Scientist: The target is a PemK-like protein from Ruminococcus: MKKRRLHLYTLDVKYVRDLANADNRVMSVSPQQHKENRPFVGIIIIMKQHNYCIPMTSPKPKHNKMKNDLDFSKILDSNNCLIGALNFNNMIPVSNDVIQKLDIRPSSSDTPKEREYKELLNNQLDWCNDNIDNIIKKANKLYRLITQSPEKSINLTRRCCDFKKLEAVLERRLAKVQSNEYEPKEKAVAASAEIPVRHPAIIRRRKNTGRSR

The starting design is a 72-residue minibinder: SFEDKLKSLGLTYEEYKKQPYNIRNNIQILKKFLSEEYKKKFAEEFRKLLEKGASDDEFYDLFQKYLYNEPD

Backbone model:
């Protein structure tokens, strides 16, 4: 098998619900709608900073009439038949604790329906890996448009998630999770000394002599 | 423990917590995907970048190398 750089993931249901509460353009992974196993393609590095996953949807009749666009790609098999779509407009930021790699390897215990579904997923993922450079480029271009120049396309802006709002949700989640795992008891840190740092550049410019302090 | 997970990438907790959000998130994602052999290779390269005060582009290239391509 060829090495794959992109993979398919399922996302933590509670996390996606929290995102959807912040922005209703987030696609559902509700178990009540049997969407908890919705595949997302990832991991896409955005602006050299953020990690995103892009939801992948089953082929629908409406997709045949849609054109590829900055926020949307049709997925085609080797025979040029429609087998799915990537909804860049609904891409969401992720961390390691909210993603689970989807196992699409054939298994001797698979039912015929499971085998057929895994074959579809493998074909969709192969298309994604064959188009990885374009996928990364489109995701980054869309992100820049929405976050830096949303007035340039009212229609794309209306369809796309509010990426900055979603990133704030994830950042708060990560701060909470990491704080719960690491509460240093040494020195009551002058706790008013805050937080954080936004850019790697700021961090990488430690002024001091080598040994961290 | 979380500190044990950091050690598998060749990092101390102090080095980790000084990093901005995106760097910390990238480290966690790489830990999820890298074999132990590649974790050691990543840690060596990451530490070199930290020591030289590398640019954002250099950190990005390193994360992309290990996320999308296997190291040489």
């Amino acid at each position: 098998m060829k090495k794959r750089r992109l993979h398919l993931y399922t996302l933590d249901v509670k996390y996606v619900r929290d995102l959807a509460n912040a922005d209703n353009r987030v696609m559902s992974v509700s178990p009540q709608q049997h969407k908890e196993n919705r595949p997302f393609v990832g991991i896409i590095i955005i602006m050299k900073q953020h990690n995103y996953c892009i939801p992948m949807t089953s082929p629908k009749p409406k997709h045949n009439k849609m054109k590829n666009d900055l926020d949307f790609s049709k997925i085609l098999d080797s025979n040029n038949c429609l087998i799915g779509a990537l909804n860049f407009n609904n891409m969401i930021p992720v961390s390691n604790d909210v993603i689970q790699k989807l196992d699409i390897r054939p298994s001797s215990s698979d039912t015929p329906k499971e085998r057929e579904y895994k074959e579809l997923l493998n074909n969709q993922l192969d298309w994604c890996n064959d188009n990885i450079d374009n996928i990364i480029k489109k995701a980054n271009k869309l992100y820049r448009l929405i976050t830096q120049s949303p007035e340039k396309s009212i229609n794309l802006t209306r369809r796309c998630c509010d990426f900055k709002k979603l990133e704030a949700v994830l950042e708060r989640r990560l701060a909470k999770v990491q704080s719960n795992e690491y509460e240093p008891k040494e020195k009551a840190v002058a706790a008013s000394a805050e937080i954080p740092v936004r850019h790697p550049a700021i961090i990488r410019r430690r002024k001091n002599t080598g040994r961290s302090r | 423990s979380f500190e044990d997970k950091l050690k598998s990438l060749g990092l101390t907790y102090e080095e980790y917590k000084k990093q901005p959000y995106n760097i910390r998130n990238n480290i966690q994602i790489l830990k999820k995907f890298l074999s132990e052999e590649y974790k050691k290779k990543f840690a060596e390269e990451f530490r070199k970048l930290l020591e030289k005060g590398a640019s954002d582009d250099e950190f990005y290239d390193l994360f992309q190398k290990y996320l999308y391509n296997e190291p040489d």

Where do they meet?

Colleague: Binder helix 3 lies against target N51, V94 to N96, L174 and Q178, while helix 5 covers target I43, I45 and K48. All structures and outcomes here are computed, and no binder was made or measured.

Scientist: What does I29->N + K32->N do? Both original residues touch target N96, and K32 hydrogen-bonds to the backbone of target N96 and I99.

Colleague: It comes out behind in the prediction, with no reliable binding pose. Asparagine is more polar than isoleucine and shorter than lysine, so either packing or reach could suffer.

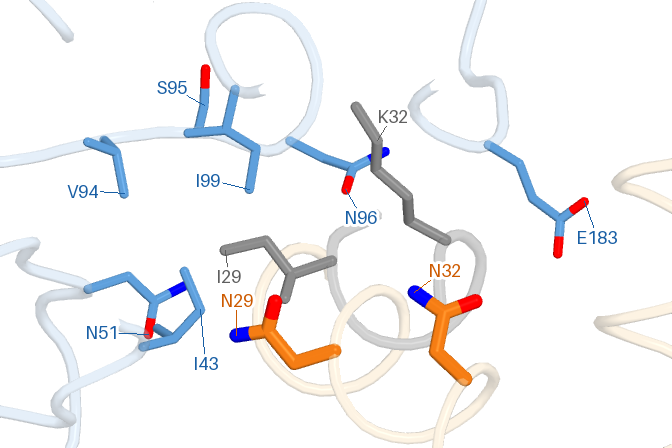
I29->N + K32->N near target N96 and I99, with old side chains gray, new ones orange and target residues blue. These views use one predicted model apiece and draw its polar contacts as dashes; the text counts only contacts that most of the models share.

Scientist: And N26->L, where the asparagine hydrogen-bonds to target N51?

Colleague: Predicted affinity decreases, and the binder's placement becomes uncertain. Leucine's side chain cannot make that bond, which probably explains the loss.

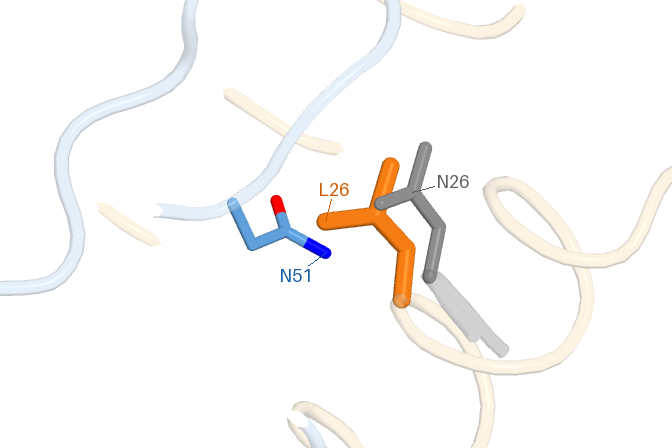
N26->L beside target N51.

Scientist: What about I29->Q alone, at the contact with target N96?

Colleague: That is predicted to be deleterious, again without a dependable pose. Both polar replacements suggest that binder position 29 prefers a hydrophobic side chain.

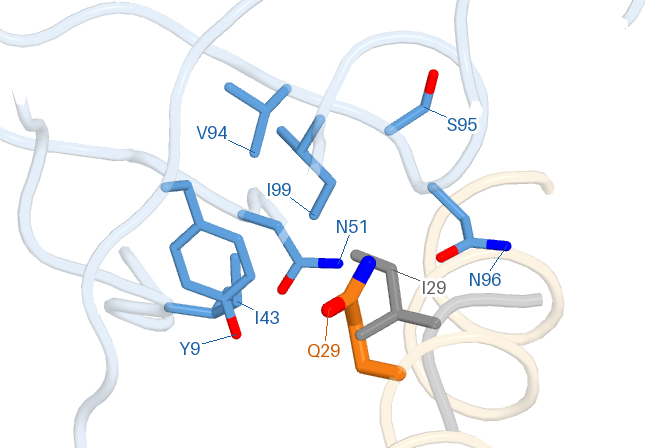
I29->Q among target I43, N51 and N96.

Scientist: In F2->I + K41->E, F2 rests on target E181 and K41 has no lasting target contact. What happens?

Colleague: The pair is predicted to be neutral, so the parent sequence stays. The pose shifts and binder Y68 gains contacts with target R4. I2 still touches E181 and E41 remains free, which may explain the tolerance.

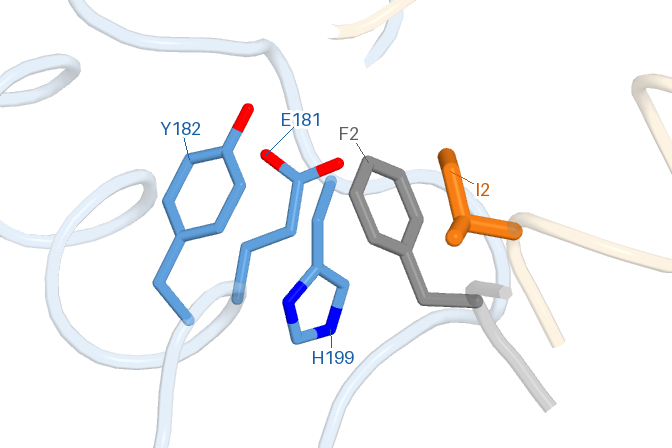
F2->I near target E181 and Y182.

Scientist: How does K18->E fare? The lysine only grazes target I203.

Colleague: It is a predicted loss, with no trustworthy pose. So slight a contact doesn't explain the result.

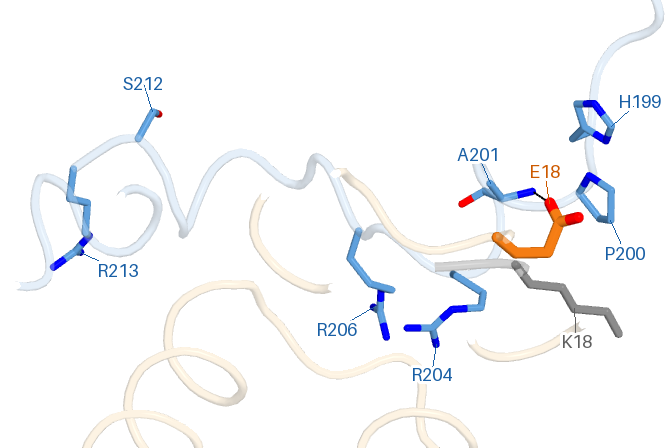
K18->E near target R204, R206 and R213.

Scientist: Consider Y21->L + Q64->I. Y21 lies against target L174, and Q64 just brushes target I45.

Colleague: This design comes out far ahead in the prediction and becomes the parent sequence. L21 meets target A175, I64 sits on I45, and binder Y60 gains a hydrogen bond to target N51, though binder Y68 leaves target I132. Leucine may fit the target helix better, and isoleucine plausibly suits the nonpolar I45, but their contributions can't be separated.

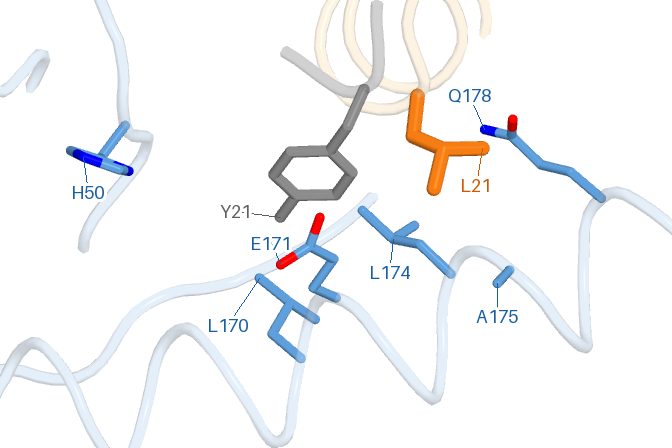
Y21->L beside target L174, A175 and Q178.

Scientist: What of N25->R + Q28->I? N25 touches target S95 and L174 and bonds to the backbone of target N96, a residue Q28 also contacts.

Colleague: Predicted affinity decreases sharply, and no clear pose emerges. Arginine may be too bulky for that spot, or isoleucine may be a poor partner for the polar N96.

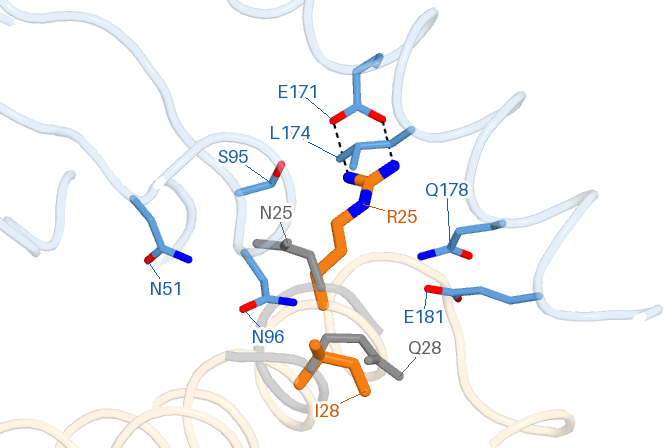
N25->R + Q28->I around target S95, N96 and L174.

Scientist: And N22->Y + F63->M? N22 hydrogen-bonds to the backbone of target Q49, while F63 leans on target I45.

Colleague: The predicted loss is large, leaving the pose unresolved. Replacing a compact hydrogen-bonding group with a ring could be responsible, as could removing aromatic packing from I45.

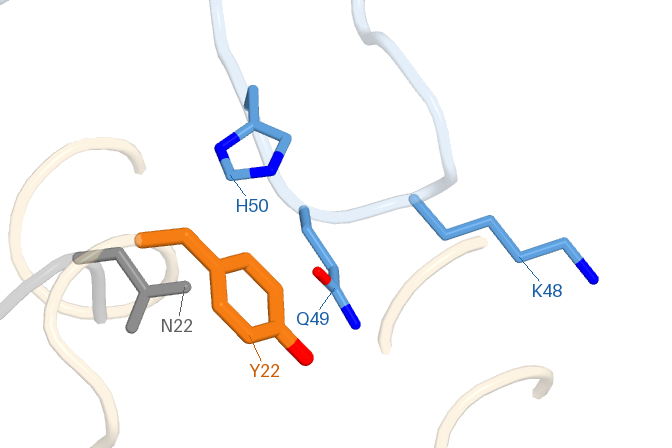
N22->Y near target K48, Q49 and H50.

Scientist: Take Y13->F + Y68->E. Y13 touches target Y182. Y68 contacts target R5, L6, I45 and I136 and bonds to the backbone of target I43.

Colleague: It falls far behind in the prediction, without a reliable pose. Y13->F removes only a hydroxyl, whereas Y68->E puts a charge among mostly hydrophobic neighbors. The latter seems the likelier cause, though this design doesn't isolate it.

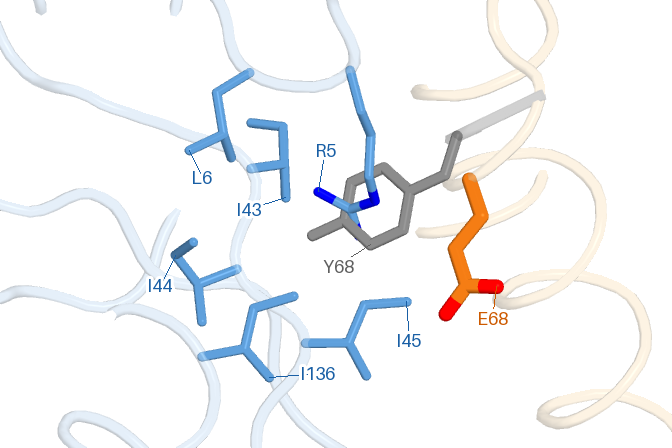
Y68->E among target R5, I43, I45 and I136.

Scientist: What does F63->R do where the ring meets target I45?

Colleague: It is predicted to be strongly deleterious. R63 still touches I45 and even bonds to target N51, but the pose shifts, and binder N22 and Y60 lose their bonds to the backbone of target Q49. One new hydrogen bond probably cannot repay those losses and the cost of a charge beside a hydrophobic patch.

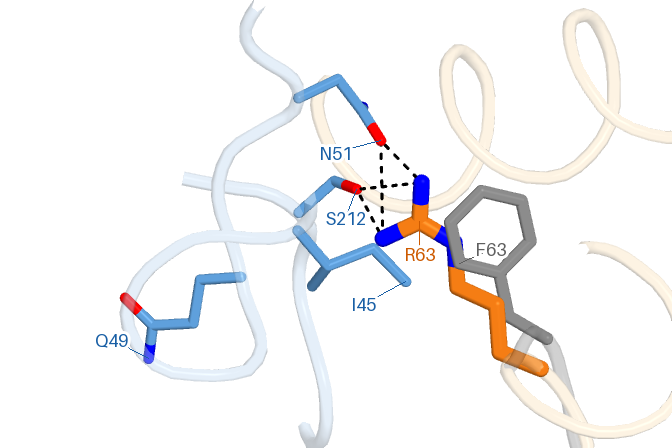
F63->R near target I45, Q49 and N51, with the old binder laid onto the new pose.

Scientist: How about Y13->P + N22->D, at the contacts with target Y182 and the backbone of target Q49?

Colleague: Predicted affinity decreases. Neither new residue keeps a steady target contact. Proline may disturb binder helix 2, and aspartate lacks the side-chain amide with which asparagine can donate a hydrogen bond.

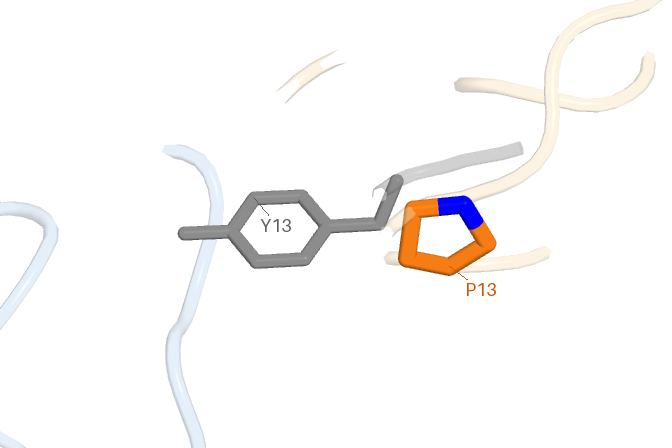
Y13->P, with the old binder laid onto the new pose and no target residue close enough to draw.

Scientist: And F2->Y + D61->Y? F2 contacts target E181, and D61 forms a salt bridge with target K48.

Colleague: Together they give a predicted loss. In a shifted pose, Y2 retains the E181 contact, but Y61 hardly reaches K48. The missing charge pair is a plausible cause, although both mutations could contribute.

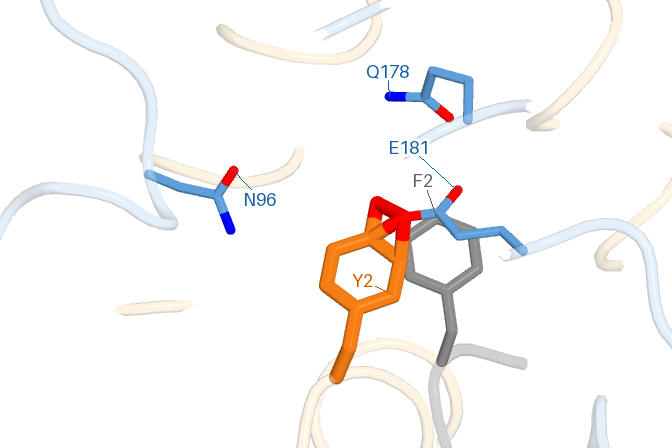
F2->Y near target Q178 and E181, with the old binder laid onto the new pose.

Scientist: What happens with Y68->S alone, where the tyrosine lies among target R5, L6, I45 and I136?

Colleague: The design comes out behind in the prediction. The binder shifts, and S68 touches target R4 and bonds to the backbone of R5. Serine seems too small and polar to replace the ring's hydrophobic packing.

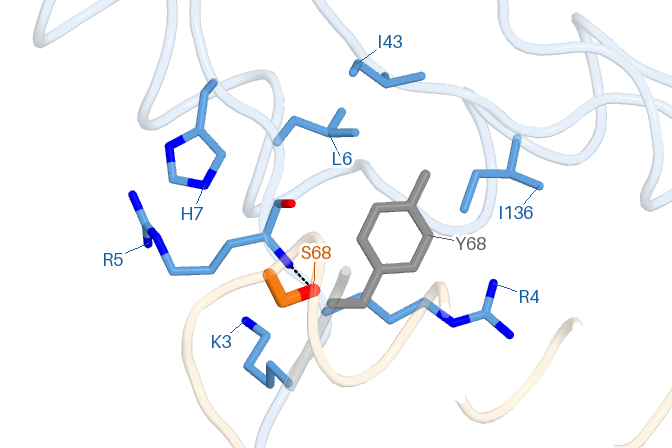
Y68->S near target R4, R5 and I136.

Scientist: What about E70->L? This loop glutamate has no persistent target contact.

Colleague: Predicted affinity increases, and this becomes the parent sequence. L70 rests against target H7, probably extending the interface by offering a nonpolar surface to the histidine ring. The pose also shifts: binder N25 trades its backbone partner from target N96 to V94, and binder L21 leaves target A175.

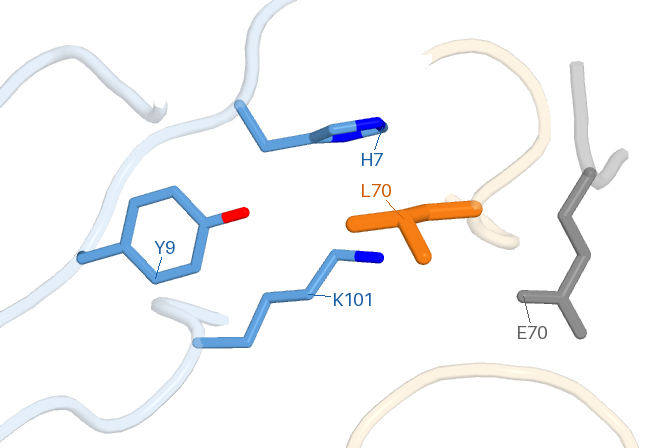
E70->L near target H7, Y9 and K101, with the old binder laid onto the new pose.

Scientist: In T12->Y + K32->N, T12 has no steady partner, while K32 bonds to the backbone of target N96 and I99. How does it fare?

Colleague: It is predicted to be deleterious. The pose moves, Y12 finds no partner, and N32 bonds to N96 alone. Lysine's reach to both backbone sites probably matters, though neither design containing K32->N isolates it.

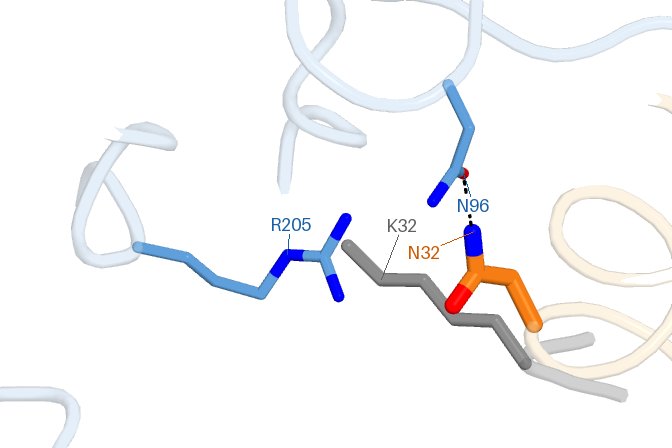
K32->N near target N96 and R205, with the old binder laid onto the new pose.

Scientist: And Y13->L + D57->F? Y13 lies on target Y182, and D57 makes a salt bridge with target K48.

Colleague: That brings a large predicted loss and no dependable pose. It removes both an aromatic pairing and a charge pair, and either could matter.

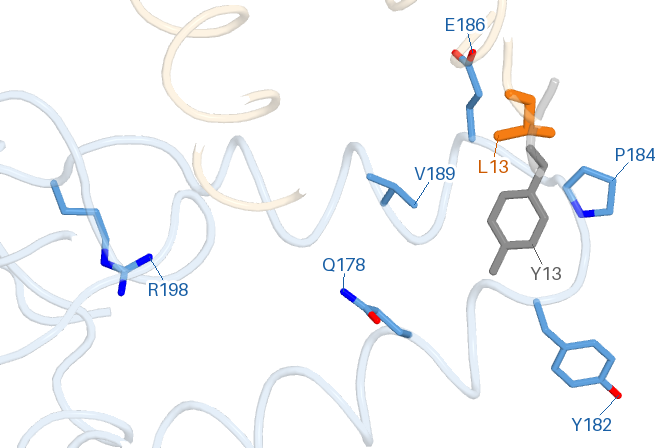
Y13->L near target Q178, Y182 and P184.

Scientist: What does R24->K + N25->D do? R24 hydrogen-bonds to target Q178, while N25 touches target S95 and bonds to the backbone of target V94.

Colleague: The pair is predicted to be beneficial and is carried forward. K24 both bonds to and rests against Q178. D25 contacts target S95, N96 and L174 and bonds to the N96 backbone, despite the like charge of nearby target D97. Binder L21 regains target A175, and binder N22 again bonds to the backbone of target Q49. A closer fit along helix 3 may outweigh the repulsion, but neither mutation earns the credit alone.

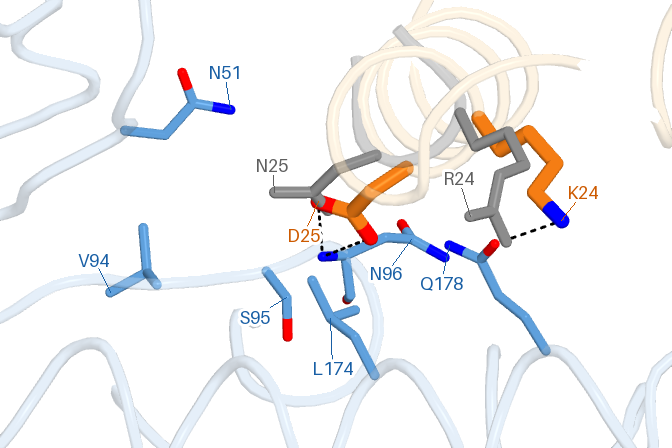
R24->K + N25->D near target S95, N96, L174 and Q178.

Scientist: Which design is best overall?

Colleague: The one carrying Y21->L + R24->K + N25->D + Q64->I + E70->L, which comes out far ahead of the start in the prediction and has a confidently modelled interface: SFEDKLKSLGLTYEEYKKQPLNIKDNIQILKKFLSEEYKKKFAEEFRKLLEKGASDDEFYDLFIKYLYNLPD

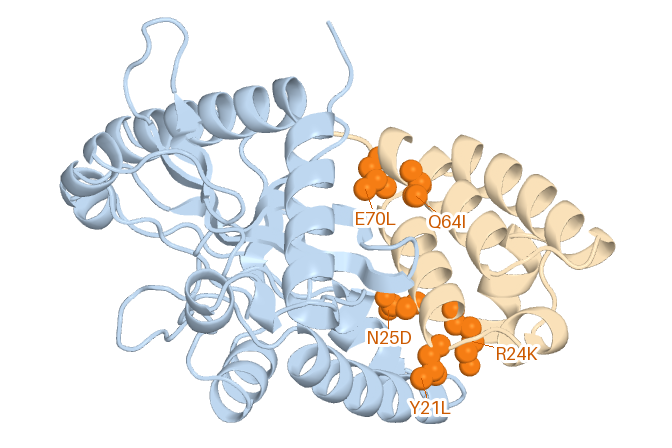
The final complex, with the target pale blue, the binder pale orange and side chains that differ from the start as orange spheres.

Scientist: So what does this target want from a binder?

Colleague: The predictions favor hydrophobic cover over target I43 and I45, supplied by binder I29, Y60, F63, I64 and L67. Nearby, they favor tyrosine at binder position 68 and leucine at 70, the latter against target H7.

Along binder helix 3, they favor leucine at 21 against target A175 and compact polar residues at 22, 25 and 26, bonding to target Q49, N96 and N51 respectively. Lysines at 24 and 32 reach target Q178 and the backbone of target N96 and I99. At the edges, the favored design keeps binder Y13 on target Y182 and the acidic binder residues D57 and D61 beside target K48. Several of these preferences rest on paired mutations or modelled contacts alone.

The predictions argue against charged or small polar replacements for the binder's rings at 63 and 68, polar residues at 29, leucine at 26 and glutamate at 18. Less certainly, they disfavor bulk at 22 and 25 and a shorter side chain at 32.